The surface covered by this nanobody is a mostly helical face of small ribosomal subunit protein bS20, from an unclassified member of the Verrucomicrobiota. Nonpolar side chains lie there among threonines, lysines and a few acidic residues.

Target sequence: MANTRSAEKQARGAVRRRAVNTVVKKAVKTSEKTIRTLVKAGKKDEAAKLLSKFQSDIDRAAKKGVVHKNKASRQKARVAALLKTTK

Starting nanobody: QVQLQESGGGLVQPGGSLRLSCAASGDISDSYAVGWYRQSPGKQRELVATIIGVSGTSHVYSVKGRFTISRENAKNAWYLQMNSLKPEDTGVYYCHAHLSIFEHSWGQGTQVTVSS

All structures and binding outcomes described here were computed, not measured. Residues are numbered sequentially along each chain, without an antibody numbering scheme. Every mutation was in the binder, and each variant was built on the best design so far.

According to the prediction, the V34T/I101V variant bound the target better than the starting design. In CDR3, the smaller valine kept contact with target A27, F54 and D57, traded I58 for V28, and added a backbone hydrogen bond to D57. Binder position 34 had no lasting contact either way. Binder S58 and H98 gained hydrogen bonds to target E46 and S31, respectively, perhaps offsetting binder D30's lost salt bridge to target K53. Both mutations were kept.

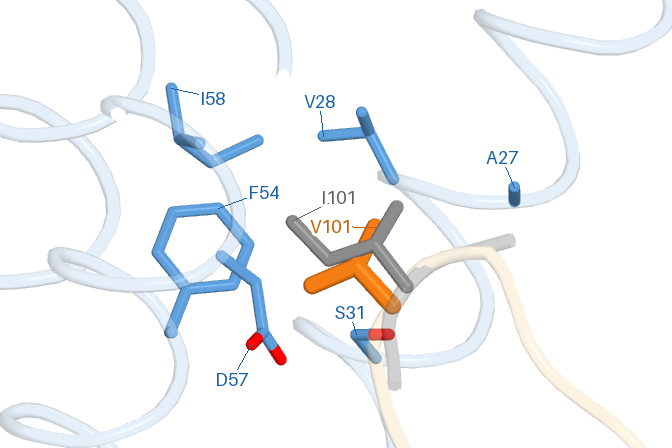
I101V is shown beside target A27, V28, F54 and D57, with the old side chain gray, the new one orange and target residues blue. Here and below, any dashes link polar atoms that lie close in one sampled model; the text counts only contacts that most of the models share.

The modelled interface after V54E/S58E/H98L was plausibly less stable. In CDR2, V54 had rested against target K49 and L50, and S58 had hydrogen-bonded to target K43 and E46. The nanobody now sat differently: its E54 had no steady partner, its E58 bonded to target T30, and position 98 moved from target T30 and S31 to V24. The variant was dropped.

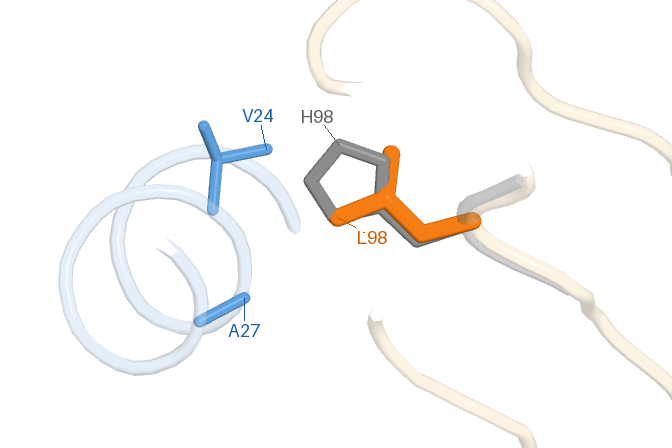
H98L is shown near target V24 and A27, with the old binder laid onto the new pose.

The T57D/H98S variant was predicted to bind far less avidly than the best design so far, and was discarded. Binder T57 had only grazed target K43, whereas H98 had lain against target T30 and S31. Serine may have been too short to replace that ring, but no reliable binding arrangement emerged to show this.

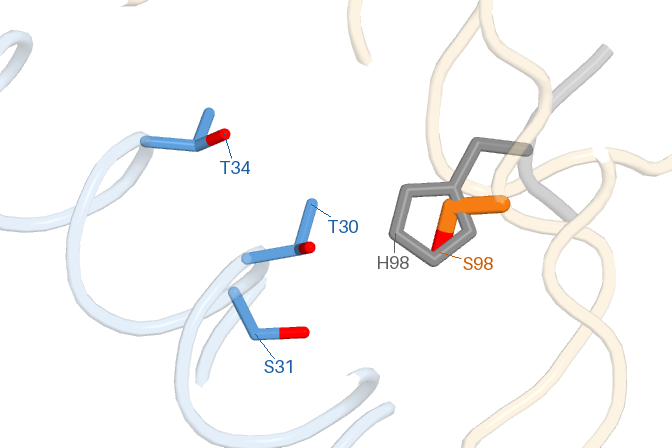
H98S is shown with target T30, S31 and T34.

Honestly, the S31G/L99W/F102L mutant looked like a large step backward in the prediction, and was not kept. Binder position 31 stayed peripheral, and W99 preserved the backbone hydrogen bond to target K53. However, the nanobody shifted, L102 lacked the phenylalanine's contacts with target A27 and I58, and binder V101 also lost A27. Leucine probably covered this nonpolar patch less fully.

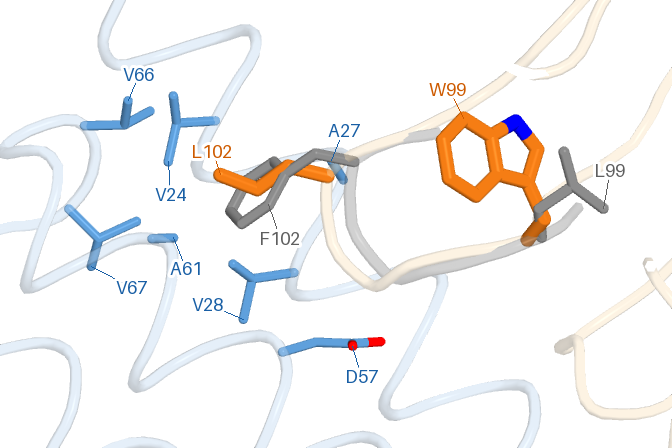
F102L and L99W are shown with target V24, A27, D57 and A61.

For the I52L/S100F/V101F/F102G variant, predicted affinity declined sharply, and the mutations were discarded. The nanobody could not be placed with confidence. Glycine removed the ring that had covered target V24, A27, I58 and A61, while two new phenylalanines may have crowded the helix around target D57. The change at binder position 52 was chemically much milder.

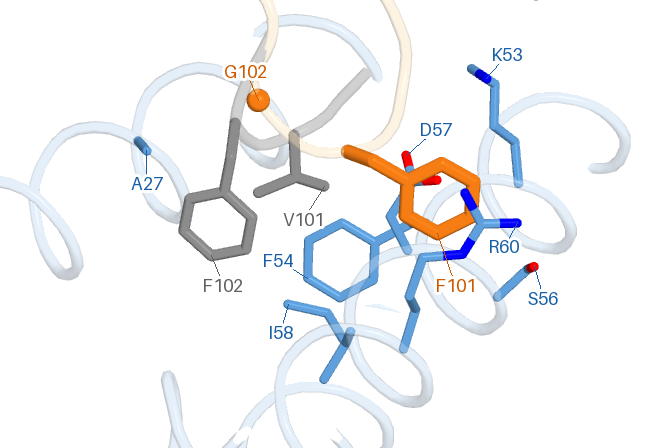
V101F and F102G are laid onto the earlier pose near target A27, F54, D57 and I58.

The prediction had S31A/V54E/S58V/H98L binding far worse than the best design so far, which stayed in place. The nanobody shifted, leaving its A31, E54 and V58 without steady contacts and its L98 against target V24. Hydrogen bonds from the replaced CDR2 residues to target K43 and E46 disappeared, and binder Y32 lost its bond to the backbone of target F54, suggesting that the disturbance extended to CDR1.

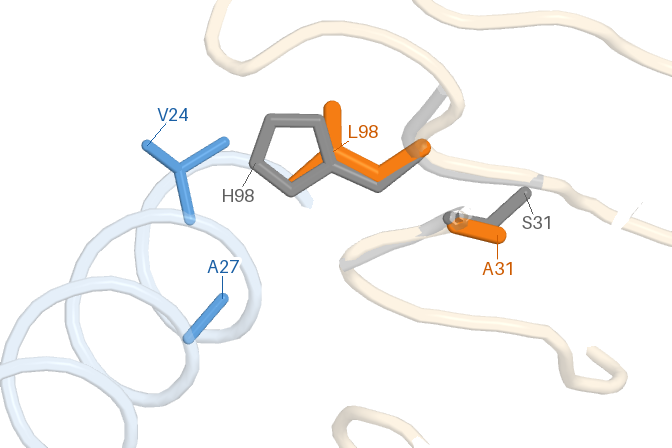
H98L and S31A are shown with target V24 and A27, the old binder overlaid on the new pose.

After D30S/S58N/L99F/F102L, the computed interface was plausibly much less stable, and nothing was carried forward. Binder D30 and L99 had contacted target K53, S58 had bonded to target K43 and E46, and F102 had covered the nonpolar patch. Losing that ring was again a possible cause, though there was no dependable structure to confirm it.

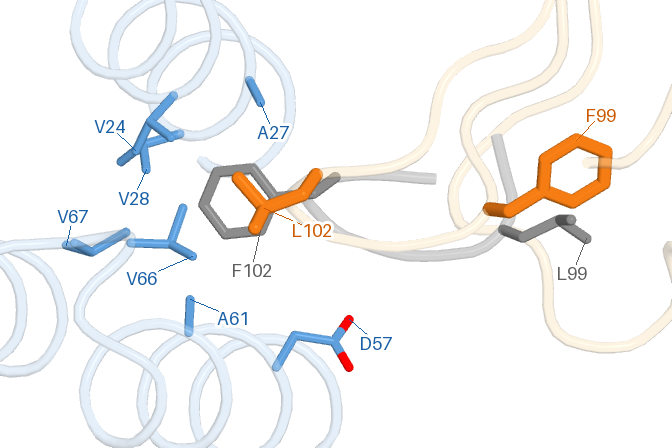
F102L and L99F are shown with target V24, A27, D57 and A61.

The D30S/H98F/S100T variant was expected to bind about as well as the best design so far. Binder F98 lay against target T30 and S31 without histidine's hydrogen bond, suggesting that this bond was dispensable. Binder S30 made a backbone hydrogen bond to target K53, and T100 remained at the fringe. These mutations were not adopted.

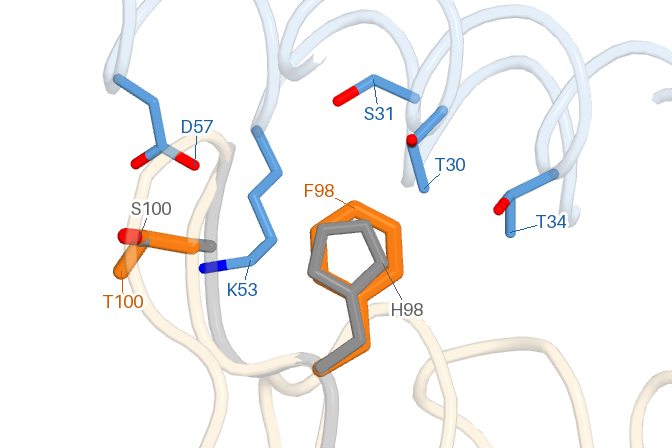
H98F and S100T are shown with target T30, S31, K53 and D57.

The Y32E/I52L/S100R mutant looked like a major predicted setback, and was dropped. In CDR1, Y32 had nestled among target S31, T34, I35, L50, K53 and F54, hydrogen-bonding to the F54 backbone. Glutamate would put a charge into this largely nonpolar site while filling less of it. That was a reasonable explanation, but the variant yielded no trustworthy placement.

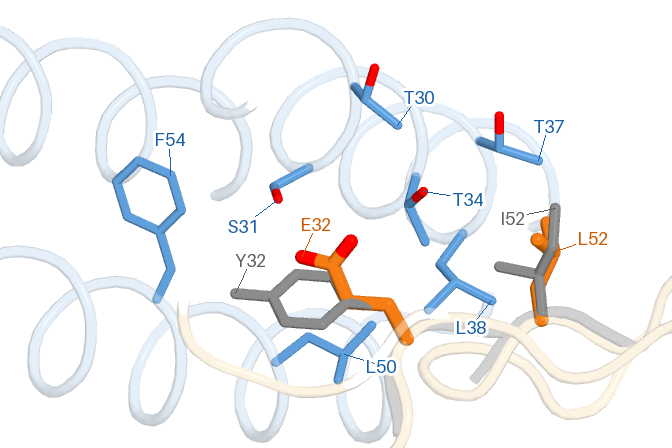
Y32E and I52L are laid onto the earlier pose near target T34, L38, L50 and F54.

For V54H/H59Y/F102I, computed affinity fell steeply, and the variant was set aside. The replaced residues had touched target K49 and L50, target T37, and the patch around target A27, respectively. Branched isoleucine may have been a poor substitute for a flat ring, but without a credible complex the cause remained open.

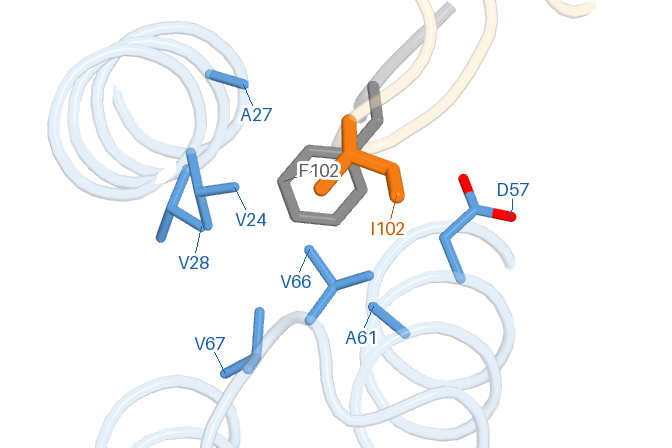
F102I is shown with target V24, A27, V28 and A61.

According to the prediction, D30S/I52L/H104Q bound better than the best design so far, and all three mutations were carried forward. Binder L52 met the same target residues as isoleucine had: T34, T37 and L38. Binder S30 only brushed target L50 and K53, where aspartate had pressed against K53, and position 104 had no steady contact before or after. The contacts did not explain the gain.

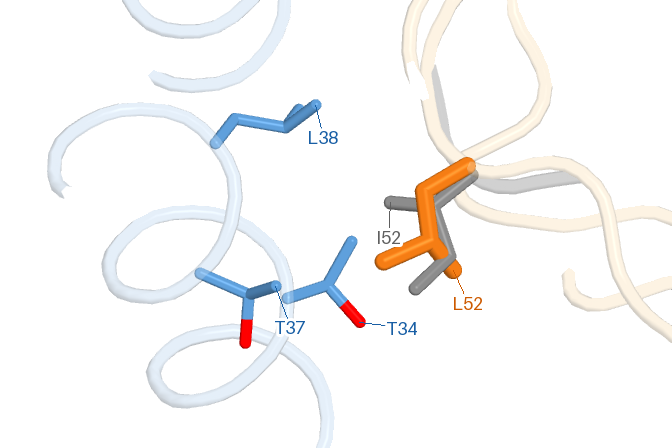
I52L is shown against target T34, T37 and L38.

The modelled interface after S30N/L52I/V101I was plausibly less stable, so the variant was dropped. Binder I101 added contacts with target A27 and I58, N30 made a backbone hydrogen bond to target K53, and I52 kept leucine's partners. Yet binder V54 and S55 lost their backbone hydrogen bonds to target E46. Extra packing in CDR3 may have come at the expense of CDR2.

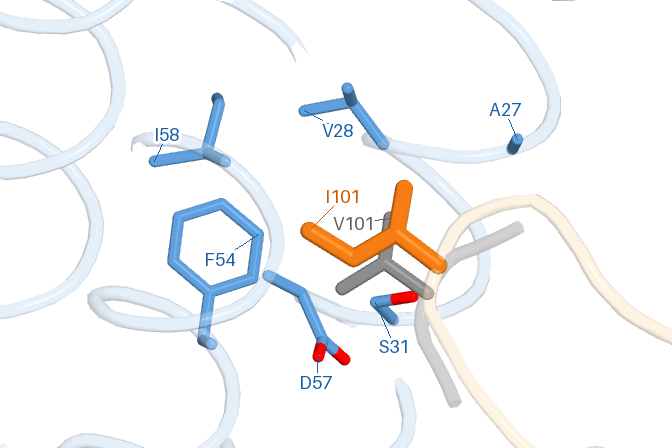
V101I is shown with target A27, V28, F54, D57 and I58.

The G53L/S100R/V101W variant was predicted to bind much less avidly, and was rejected. No convincing placement was found. Binder G53 had sat lightly beside target L38, E46 and L50, S100 beside target K53 and D57, and V101 against target V28, F54 and D57. Enlarging all three may have held the loops away from the helices.

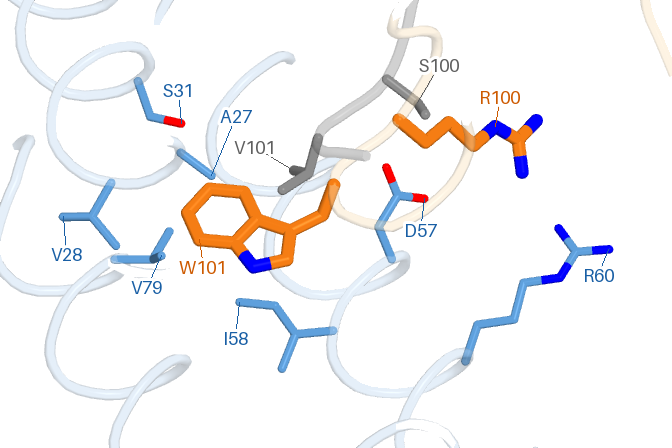
V101W and S100R are shown with target V28, D57, I58 and R60.

Frankly, S30W/L52T/G53K/V54Q looked like a long step backward in the computation, and it too was discarded. Polar side chains replaced binder L52 and V54, which had met target L38 and L50, while tryptophan and lysine added bulk at lightly touching positions. Lost packing or crowding could have been responsible, but the new arrangement was too uncertain to tell.

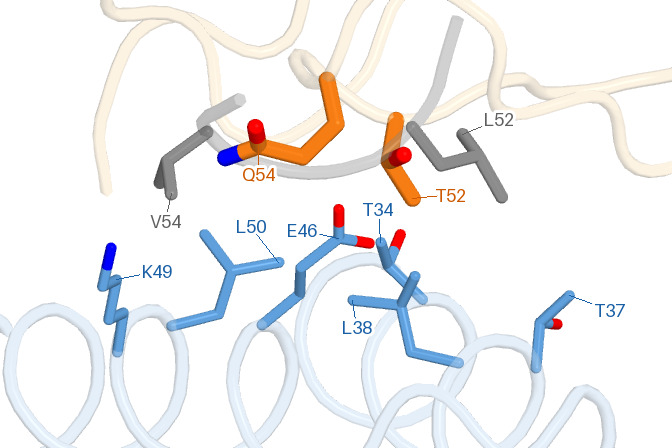
L52T and V54Q are shown with target T34, L38, K49 and L50.

For V54K/H98Y/F102K, predicted affinity dropped heavily, and the best design so far was retained. No reliable complex emerged. In the earlier arrangement, binder K54 would face the like charge of target K49, and binder K102 would bring a charge onto the nonpolar patch. Tyrosine at binder position 98 seemed a weaker suspect, since phenylalanine had been tolerated there.

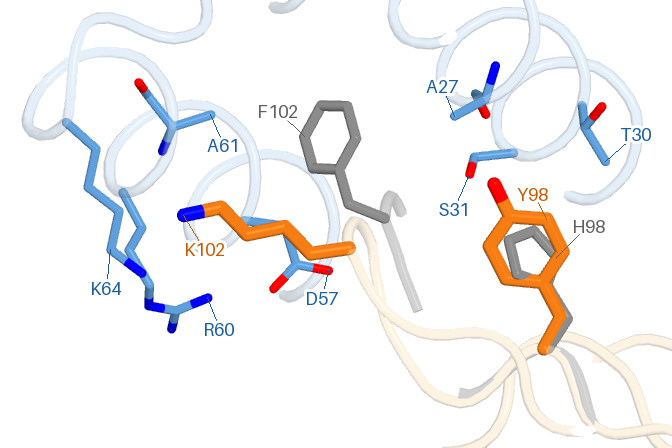
F102K and H98Y are laid onto the earlier pose near target T30, S31, R60, A61 and K64.

According to the prediction, L52I/V54I/L99F bound worse than the best design so far, and it was not kept. Binder I52 and F99 preserved their predecessors' contacts. Binder I54 still met target L50, but exchanged K49 for K53 and lost the backbone hydrogen bond to target E46. The larger side chain may have nudged CDR2 away from that glutamate.

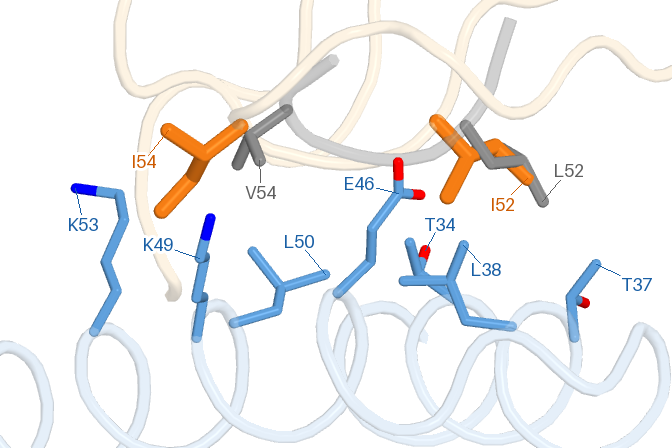
L52I and V54I are shown with target T34, L38, E46, K49, L50 and K53.

The computed interface after A33N/V54E/G56Y/H98L was plausibly more stable, and all four mutations were kept. Two previously unengaged binder positions joined in: N33 hydrogen-bonded to target T34, and Y56 spread across target T37, L38, A41 and K43. Binder E54 formed a salt bridge with target K49 and kept the backbone bond to target E46, despite the two glutamates' like charges. Binder L98 held target T30 but lost S31. V54E and H98L had appeared together in two poorer variants, both of which also replaced binder S58. Their value therefore seemed to depend on the accompanying residues, and no single mutation could be credited.

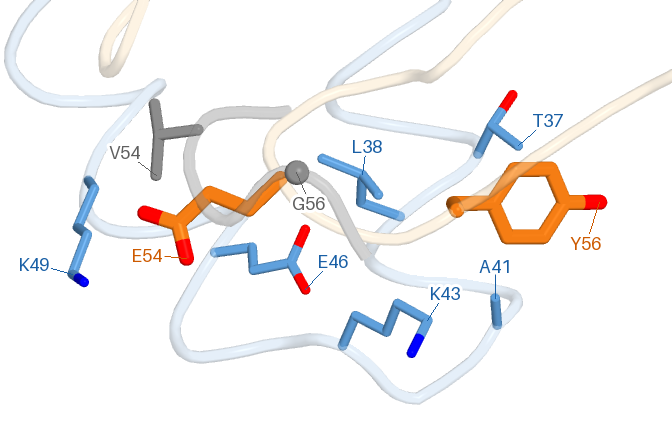
V54E and G56Y are shown with target T37, L38, A41, K43, E46 and K49, the old binder laid onto the new pose.

That variant was the best overall, and was predicted to bind far better than the starting nanobody. It carried D30S, A33N, V34T, I52L, V54E, G56Y, H98L, I101V and H104Q.

Final nanobody: QVQLQESGGGLVQPGGSLRLSCAASGDISSSYNTGWYRQSPGKQRELVATILGESYTSHVYSVKGRFTISRENAKNAWYLQMNSLKPEDTGVYYCHALLSVFEQSWGQGTQVTVSS

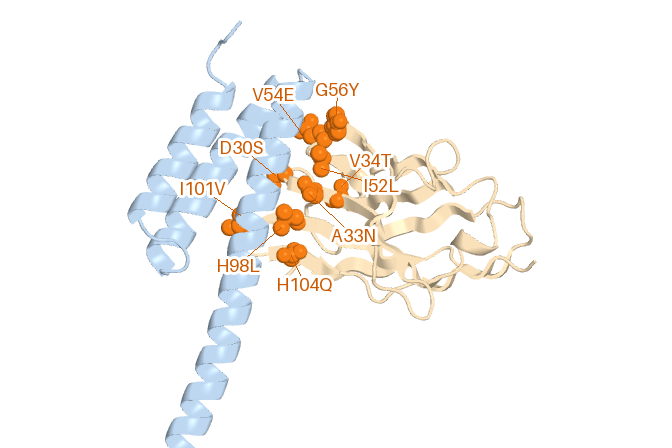
The whole final complex is shown with the target pale blue, the binder pale orange and the side chains that differ from the start as orange spheres.

Because mutations always came in groups, the preferences at single positions are inferences. The predictions favored three aromatic anchors on the binder: Y32 beside target L50 and F54, Y56 over target L38 and A41, and F102 against target V24 and A61. They favored aliphatic side chains in between, with leucine at binder positions 52 and 98 and a compact valine at 101. Polar links completed the fit: binder N33 to target T34, binder E54 to target K49, binder S55 to target K43 and E46, and backbone hydrogen bonds to target E46, K53 and D57. On the binder, the predictions argued against replacing F102 or S58, putting a charge at 32, enlarging G53, or crowding positions 100 and 101 with bulky side chains.